Scientist: The target is an anti-sigma factor antagonist from a Gammaproteobacteria bacterium, and the sequence here may cover only one domain of it. Proteins of this family typically bind an anti-sigma factor and so help free a sigma factor. The binder is a 65-residue minibinder.

Target sequence: MNVSTEVNNTITVARLDGRLDAAAVRNYRDELKKTTEGLDKWMILNMENVDFIDSSGLGLIVSLVRNARENNADVAISNLSAQAQTLFELTRMTRIFSIYADENSALESLS

Starting binder sequence: DMSRYERFYEVLRNNLSPEEYQAFLDIEDDELLEFLEDLYEVWKDNYGPDDSFVKILRRLERLLQ

A model of the two together, with the target as the first chain:
């Protein structure tokens, strides 16, 4: 998995590419957590190119949301695949995450 | 210990959908407590300490401590 990050109008956008599994968590947990500690207010996790997510990946997203909120910021999610959206709905993750259809919708809402 | 995890999965099964239960089964035992702690804090932040699911998450967390 690869991660690219940019700041757009004070919002940090992290674009994930590949599999969000245990290996990705091991490789990126510390970097992403550190990013949530430096946010102005919002990070968007763009998942357009995430072709697989399991429970380890879900756990990472929950930990990023927790860490961001402890630092007076927050994390939103954009571009979930239909399968990821279904997983999030079935596990009640939609009840605790700010979810947007695409990155532009998230940027418009959060700016 | 094994009886602690047996009670944990029993409570989990009785309070969650099969899909939610399966998602917890896919988490390794040594990562479960951290996952529950994070999930509890985010749910409590969203819904407050009196929310019924927040109470379930707290009970689940306590079973593993």
């Amino acid at each position: 998995m690869n991660v690219s990050t940019e700041v757009n109008n004070t919002i940090t956008v992290a674009r994930l590419d590949g599999r969000l599994d245990a290996a990705a968590v091991r490789n990126y947990r510390d970097e992403l957590k550190k990013t949530t500690e430096g946010l102005d207010k919002w990070m968007i996790l763009n998942m357009e190119n995430v072709d697989f997510i399991d429970s380890s990946g879900l756990g990472l997203i929950v930990s990023l949301v927790r860490n961001a909120r402890e630092n007076n910021a927050d994390v939103a999610i954009s571009n979930l695949s239909a399968q990821a959206q279904t997983l999030f709905e079935l596990t009640r993750m939609t009840r605790i995450f700010s979810i947007y259809a695409d990155e532009n919708s998230a940027l418009e809402s959060l700016s | 210990d094994m009886s602690r995890y047996e009670r944990f999965y029993e409570v989990l099964r009785n309070n969650l959908s099969p899909e939610e239960y399966q998602a917890f089964l896919d988490i390794e035992d040594d990562e479960l407590l951290e996952f529950l702690e994070d999930l509890y804090e985010v749910w409590k932040d969203n819904y407050g300490p009196d929310d019924s699911f927040v109470k379930i998450l707290r009970r689940l967390e306590r079973l593993l401590q």

What does the site look like, and how does the starting binder meet it?

Colleague: The site is greasy in the middle and positively charged around it. Target residues Leu58, Val62, Val65, Leu90, Met93 and Ile96 offer nonpolar surface, Ser55 and Ser56 add a small polar patch, and Arg29, Arg66, Arg69, Arg92 and Arg95 supply the charge. The binder's helix 3 lies over much of this: Phe35, Leu39, Val42 and Trp43 give it nonpolar contacts, while Asp38 and Asp45 form salt bridges with Arg66 and Arg69. From helix 2, Glu20 pairs with Arg92. No binding has been measured: structures and effects alike come from a structure prediction model.

Scientist: The first step makes two edits to the binder, Glu28→Lys in the loop between helices 2 and 3, and Val54→Thr in helix 4. How does the pair fare against the start?

Colleague: It is predicted to improve binding, so both edits are carried forward. Glu28 had no steady contact, whereas Lys28 lightly touches the target's Ser55 and Ser56, where a polar side chain plausibly fits. Residue 54 is off the target before and after. Glu20 also gains a salt bridge with Arg95 and contact with Leu90. Which edit matters more is unresolved.

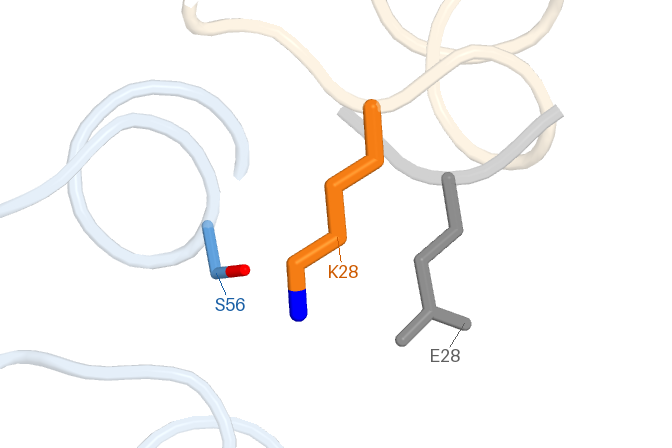
Glu28→Lys beside the target's Ser56, with the old side chain in gray, the new one in orange and the target in blue. In every panel, a dashed line is a polar contact in that particular model; the text counts only contacts that most of the models share.

Scientist: On that incumbent, the next step combines Ala23→Tyr in helix 2 with Glu41→Asp in helix 3. What happens?

Colleague: Predicted affinity falls sharply, and the incumbent stays. Ala23 rested on Leu90; Tyr23 spreads over Ser55, Leu58, Leu87 and Thr91. Asp41 still meets Arg66, but sits near the like-charged Glu70. Meanwhile Glu20 loses its Arg95 salt bridge and Phe24 its contact with Thr91. Tyrosine is probably too bulky for a spot that held alanine, though the pair can't be separated.

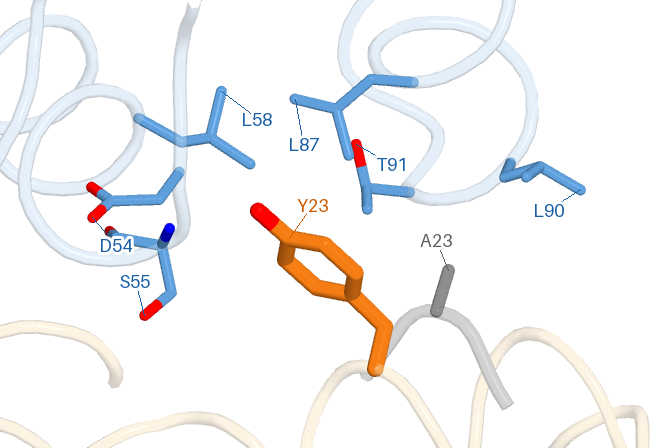
Ala23→Tyr among target residues Ser55, Leu58, Leu87, Leu90 and Thr91.

Scientist: What about Glu20→Tyr in helix 2 together with Leu39→Ala in helix 3?

Colleague: That is a far poorer predicted binder than the incumbent. Glu20 had salt bridges with Arg92 and Arg95, and Leu39 covered Met93. The model no longer places the variant with confidence, so its new contacts can't be read. Tyrosine lacks glutamate's charge and alanine is much smaller than leucine, so either edit could plausibly hurt.

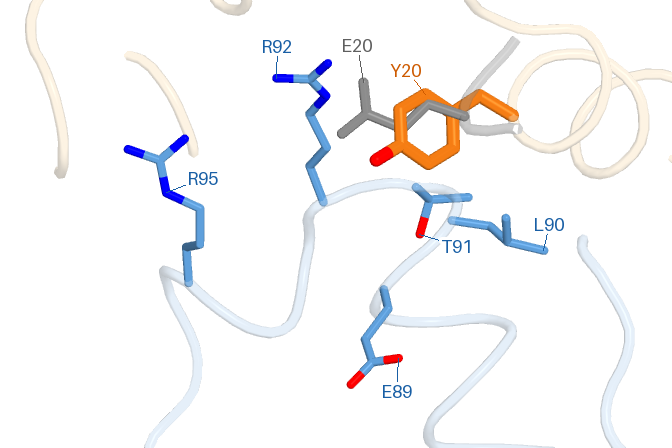
Glu20→Tyr near target residues Leu90, Thr91, Arg92 and Arg95.

Scientist: Then Asp26→His, at the end of helix 2, and Glu37→Trp in helix 3?

Colleague: The pair is predicted to impair binding badly, and it is dropped. In the incumbent, Asp26 holds Ser55 through its backbone, and Glu37 only grazes Arg66. The variant's placement is too uncertain to show what replaces them. Trading Glu37 for a large neutral side chain gives up a negative charge near an arginine, but these contacts don't really explain so large a drop.

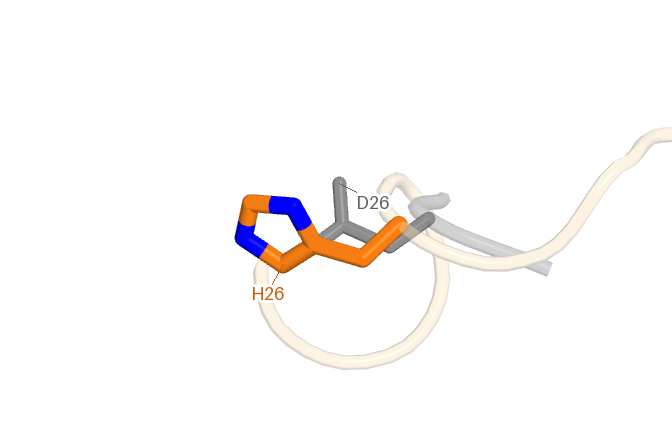
Asp26→His, with the variant laid onto the earlier design's pose and no target residue close enough to be drawn.

Scientist: The next step edits helix 3 twice, Glu31→Tyr and Asp45→Ile. Better or worse than the incumbent?

Colleague: Much worse: the two edits are predicted to diminish binding strongly. Tyr31 still rests on Ser56 but loses the hydrogen bond Glu31 made there. Ile45 can't replace Asp45's salt bridge with Arg69, because it carries no charge, and that is a likely part of the cost. Nearby, Asn46 loses contact with Ile96, and Tyr47 with Arg95's side chain.

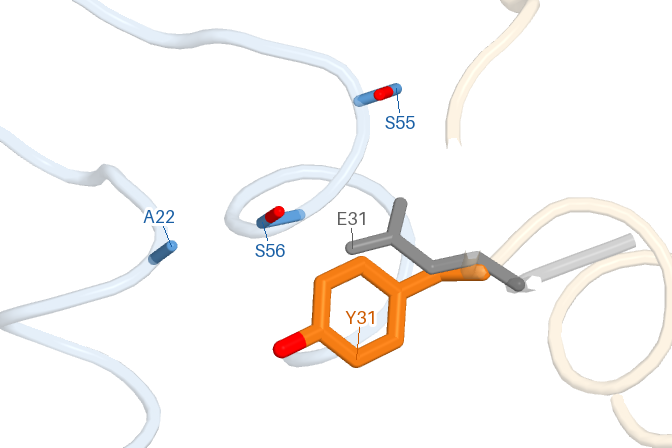
Glu31→Tyr beside target residues Ala22, Ser55 and Ser56.

Scientist: And Glu19→Asp in helix 2 with Glu34→Thr in helix 3?

Colleague: Predicted binding is about level with the incumbent, which is kept. Asp19 grazes Leu90 just as Glu19 did. Thr34 loses the salt bridge with Arg29, yet the pair pays no clear price, so that bridge may contribute little. A new backbone hydrogen bond from Asn15 to Arg92 might offset the loss.

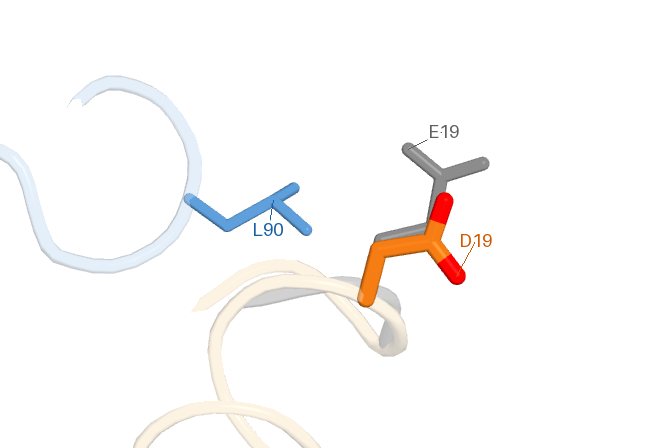
Glu19→Asp next to the target's Leu90.

Scientist: Now two neighbors in helix 2 become aromatic, Glu19→Phe and Glu20→Phe. What does the model say?

Colleague: Predicted affinity drops a long way. Phe19 does find nonpolar company, on Leu58, Leu87 and Thr91. Phe20, however, keeps only Thr91 and gives up both salt bridges, with Arg92 and Arg95. Ala23 leaves Leu90 as well. The likeliest reason is the lost negative charge facing two arginines, though Phe19 may share the blame.

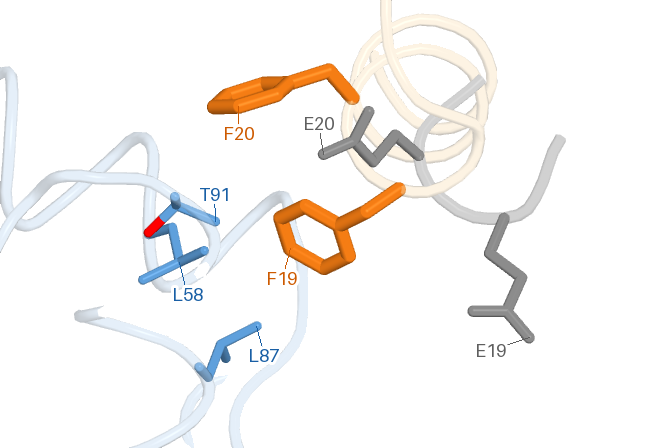
Glu19→Phe and Glu20→Phe near target residues Leu58, Leu87 and Thr91, with the old binder laid onto the new pose.

Scientist: Next come Asn15→Leu, near the end of helix 1, and Lys28→Gly in the loop. Does the incumbent hold?

Colleague: It holds easily, since this variant is a far poorer predicted binder. Leu15 loses a light touch on Arg92, and Gly28, having no side chain to offer, no longer reaches Ser55 or Ser56. Glu20 also loses its Arg95 salt bridge, and Ala23 its contact with Leu90. The two edits can't be told apart.

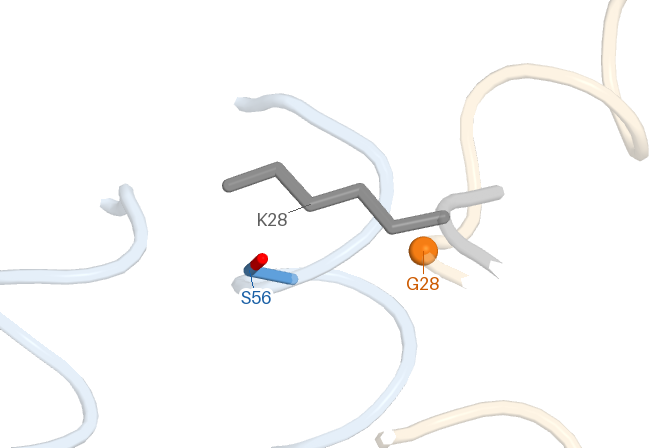
Lys28→Gly near the target's Ser56.

Scientist: What if helix 2 takes Glu19→Pro and Glu20→Lys?

Colleague: Binding is predicted to suffer heavily, and the binder can't be placed reliably. Glu19 merely brushed Leu90, but Glu20 was bonded to Arg92 and Arg95. Lysine puts a positive charge before those arginines, and proline tends to disrupt helices, so both edits are plausible culprits.

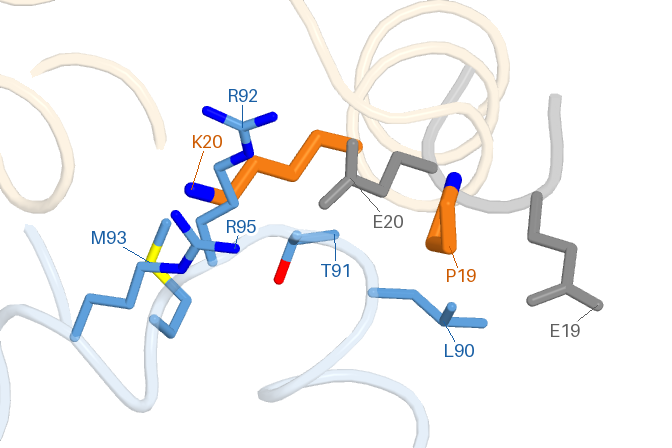
Glu19→Pro and Glu20→Lys near target residues Leu90, Arg92 and Arg95, with the variant laid onto the earlier design's pose.

Scientist: A subtler change at that position: Glu20→Asp, paired with Asn46→Leu in helix 3?

Colleague: Even so, the step is predicted to impair binding severely. Asp20 keeps the charge but is shorter, so it may not serve Arg92 and Arg95 as well. Leu46 can't make the hydrogen bond Asn46 gives Arg69. With the variant's position uncertain, neither idea can be checked against new contacts.

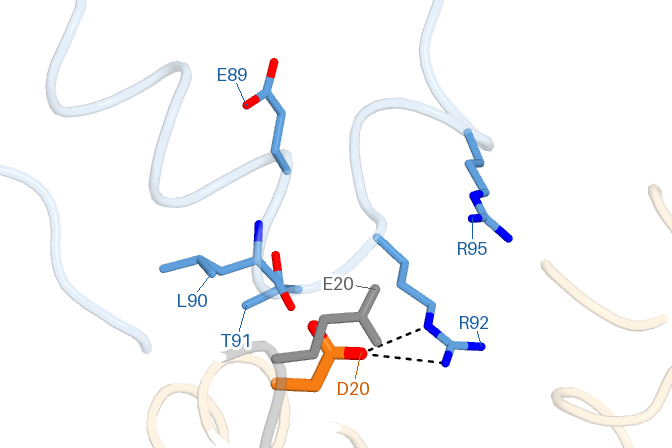
Glu20→Asp near target residues Leu90, Thr91, Arg92 and Arg95.

Scientist: And Glu20→Lys again, now with Phe53→Asn in helix 4?

Colleague: Once more the predicted loss is large, and the incumbent is unchanged. Phe53 lay against Arg92, and asparagine gives up that aromatic surface. Lys20 again sets like charge against Arg92 and Arg95, the simplest explanation, but the model has no trustworthy placement to confirm it.

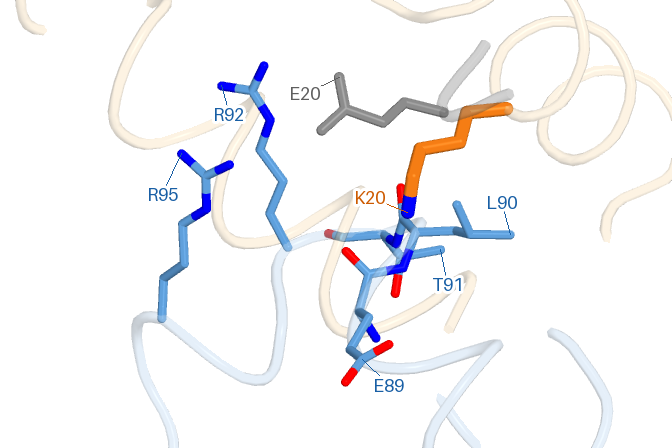
Glu20→Lys near target residues Leu90, Arg92 and Arg95, with the variant laid onto the earlier design's pose.

Scientist: Two milder swaps follow: Ile27→Val in the loop after helix 2, and Phe53→Leu. Does mild chemistry mean a mild effect?

Colleague: Not here; predicted affinity falls far below the incumbent's. Ile27 sat on Ser55 and Phe53 on Arg92. Both replacements stay nonpolar but are smaller, which may weaken those contacts. That seems thin for so large an effect, and the uncertain placement offers no further clue.

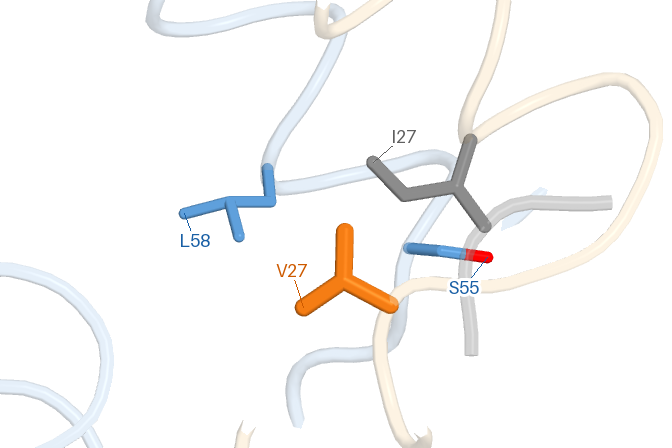
Ile27→Val beside target residues Ser55 and Leu58.

Scientist: Toward the end of helix 3, Asp45→Asn comes with Tyr47→Lys. How does that rank?

Colleague: Far below the incumbent as a predicted binder. Asp45 was salt-bridged to Arg69, and asparagine has no charge to do that. Tyr47 lay on Arg95 and hydrogen-bonded to its backbone; lysine brings a positive charge there instead. Either change could hurt, and the variant's contacts are too uncertain to divide the blame.

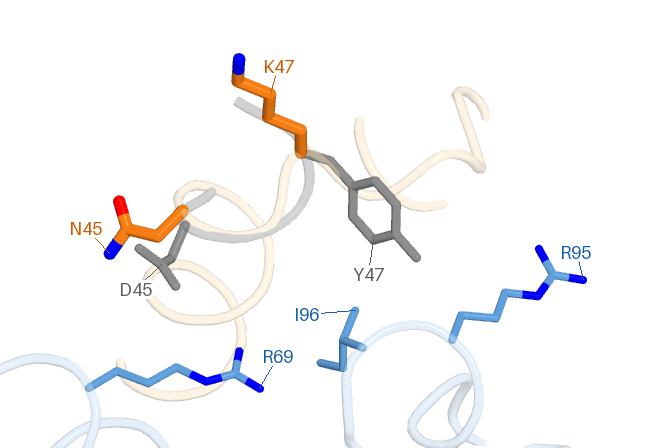
Asp45→Asn and Tyr47→Lys near target residues Arg69, Arg95 and Ile96.

Scientist: Then Asn15→Asp, with Phe53→Trp in helix 4?

Colleague: This one is predicted to weaken binding, though less drastically than many others. Asp15 still grazes Arg92, and Trp53 still lies against it. What goes missing is Glu20's salt bridge with Arg95 and its packing on Arg92. Perhaps the larger tryptophan crowds the area, but the contacts don't prove it.

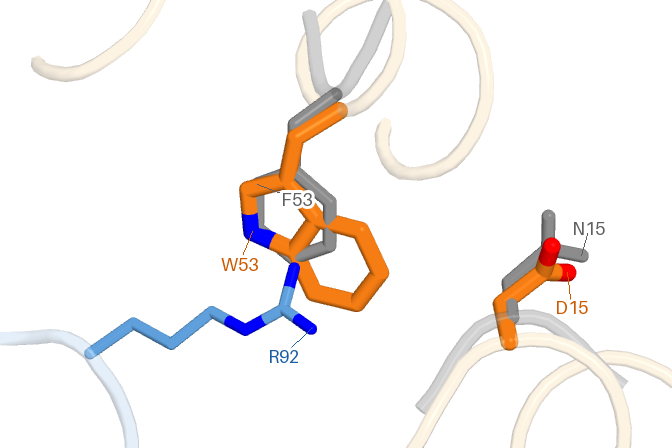
Asn15→Asp and Phe53→Trp around the target's Arg92.

Scientist: Helix 3 again, with Glu34→Arg and Glu37→Gln. What is the verdict?

Colleague: A steep fall in predicted affinity. Glu34 formed a salt bridge with Arg29; Arg34 sets positive charge against positive, and repulsion is the likely problem. Gln37 touches Arg66 as lightly as Glu37 did, but without the charge.

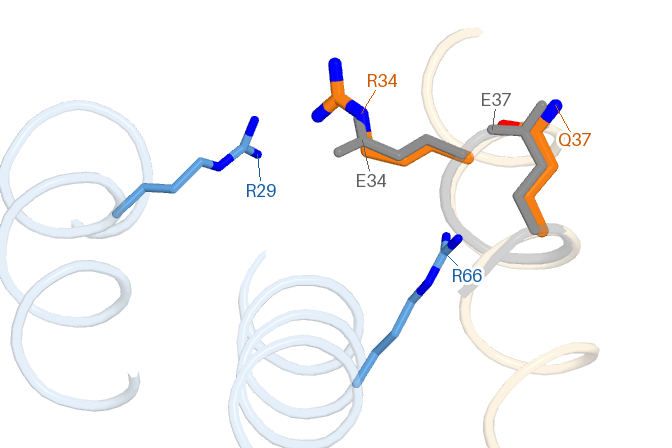
Glu34→Arg and Glu37→Gln near target residues Arg29 and Arg66.

Scientist: What do Leu16→Tyr, in the loop after helix 1, and Asn46→Gln do?

Colleague: Together they make a much poorer predicted binder, although their own contacts look sound. Tyr16 still covers Arg92. Gln46 keeps Arg69 and Ile96 and adds a hydrogen bond to Arg95's backbone. The damage shows elsewhere: Glu20 loses its Arg95 salt bridge and Ala23 leaves Leu90. Why is unclear.

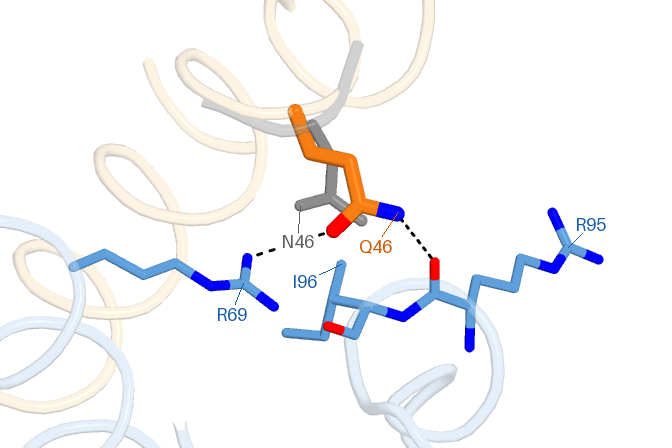
Asn46→Gln near target residues Arg69, Arg95 and Ile96.

Scientist: And Asn15→Gln with Glu19→Val?

Colleague: Predicted binding is worse, so the incumbent survives. Gln15 loses its touch on Arg92, while Val19 settles more firmly on Leu90. That gain comes as Glu20 loses both Leu90 and its Arg95 salt bridge, and Glu31 its packing on Ser56. Better nonpolar contact at 19 apparently doesn't make up for this.

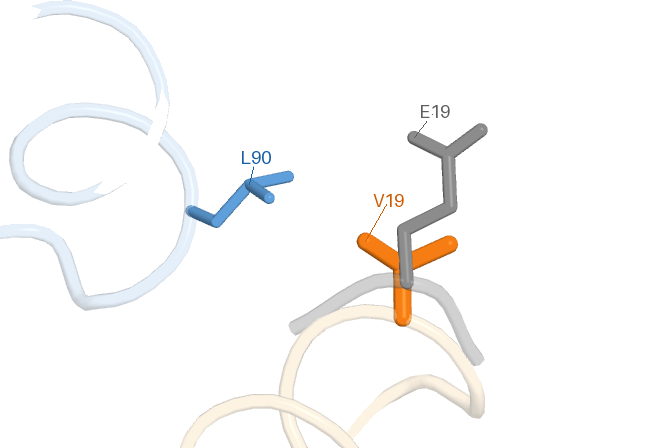
Glu19→Val beside the target's Leu90.

Scientist: Next, Asp1→Ser at the start of the chain, and Glu19→Lys in helix 2?

Colleague: The model expects better binding, so both edits join the incumbent. Lys19 brushes Leu90 much as Glu19 did, and residue 1 has no steady contact either way. The contacts therefore don't explain the gain, nor say which edit brings it.

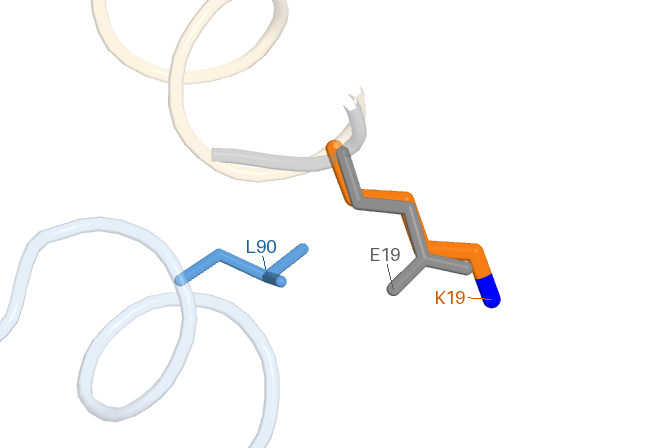
Glu19→Lys beside the target's Leu90.

Scientist: From that new incumbent, what of Glu41→Tyr in helix 3 with Phe53→Leu?

Colleague: The pair is predicted to be far worse, and it is discarded. Tyr41 lies on Arg66 and Glu70, but lacks the negative charge Glu41 held near Arg66. Leu53 still meets Arg92. Lys19 gains Leu90, whereas Glu20 loses Leu90 and its Arg95 salt bridge, and Leu16 leaves Arg92.

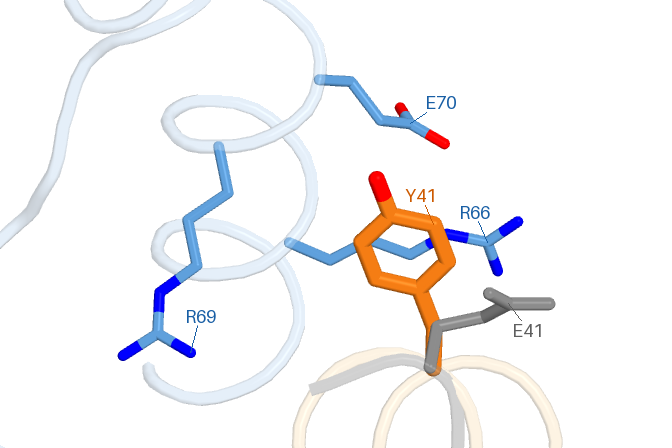
Glu41→Tyr near target residues Arg66, Arg69 and Glu70.

Scientist: Which design stands as the overall best?

Colleague: The one carrying Ser1, Lys19, Lys28 and Thr54, predicted to bind far better than the start.

Final binder sequence: SMSRYERFYEVLRNNLSPKEYQAFLDIKDDELLEFLEDLYEVWKDNYGPDDSFTKILRRLERLLQ

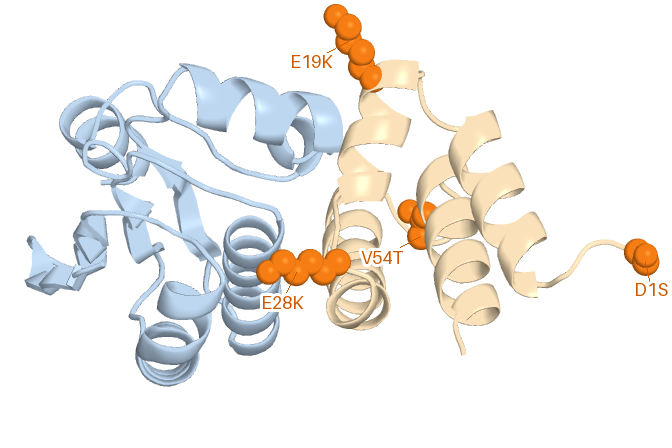
The whole final complex, with the target in pale blue, the binder in pale orange and the side chains that differ from the start as orange spheres.

Scientist: So what does this target want from a binder?

Colleague: Above all, the predictions favor negative charge set precisely against its arginines. Glu20 faces Arg92 and Arg95, and Tyr, Phe, Lys and even Asp there all come with large predicted losses, always alongside another edit. Asp45 suits Arg69; neither Ile nor Asn does well in its place. Asp38 pairs with Arg66 but is never varied. Position 34 is more forgiving: Thr is tolerated in its pair, while Arg comes with a large loss.

Next, keep the nonpolar face of helix 3: Phe35, Leu39, Val42 and Trp43 over Leu58, Val65, Met93 and Ile96. Only Leu39 is tested, and Ala there does badly in its pair. Keep position 23 small against Leu90, and Phe53 against Arg92, since Asn, Leu and Trp all accompany losses. Asn46 and Tyr47 also look worth keeping for their polar contacts with Arg69 and Arg95.

At the edges, Lys28 suits the serines, and position 19 takes Lys or Asp better than Val, Phe or Pro. What to avoid is positive charge facing the arginines at 20 or 34, and bulk at 23. Because every step pairs two edits, these remain leanings of the model, not proven rules for single residues.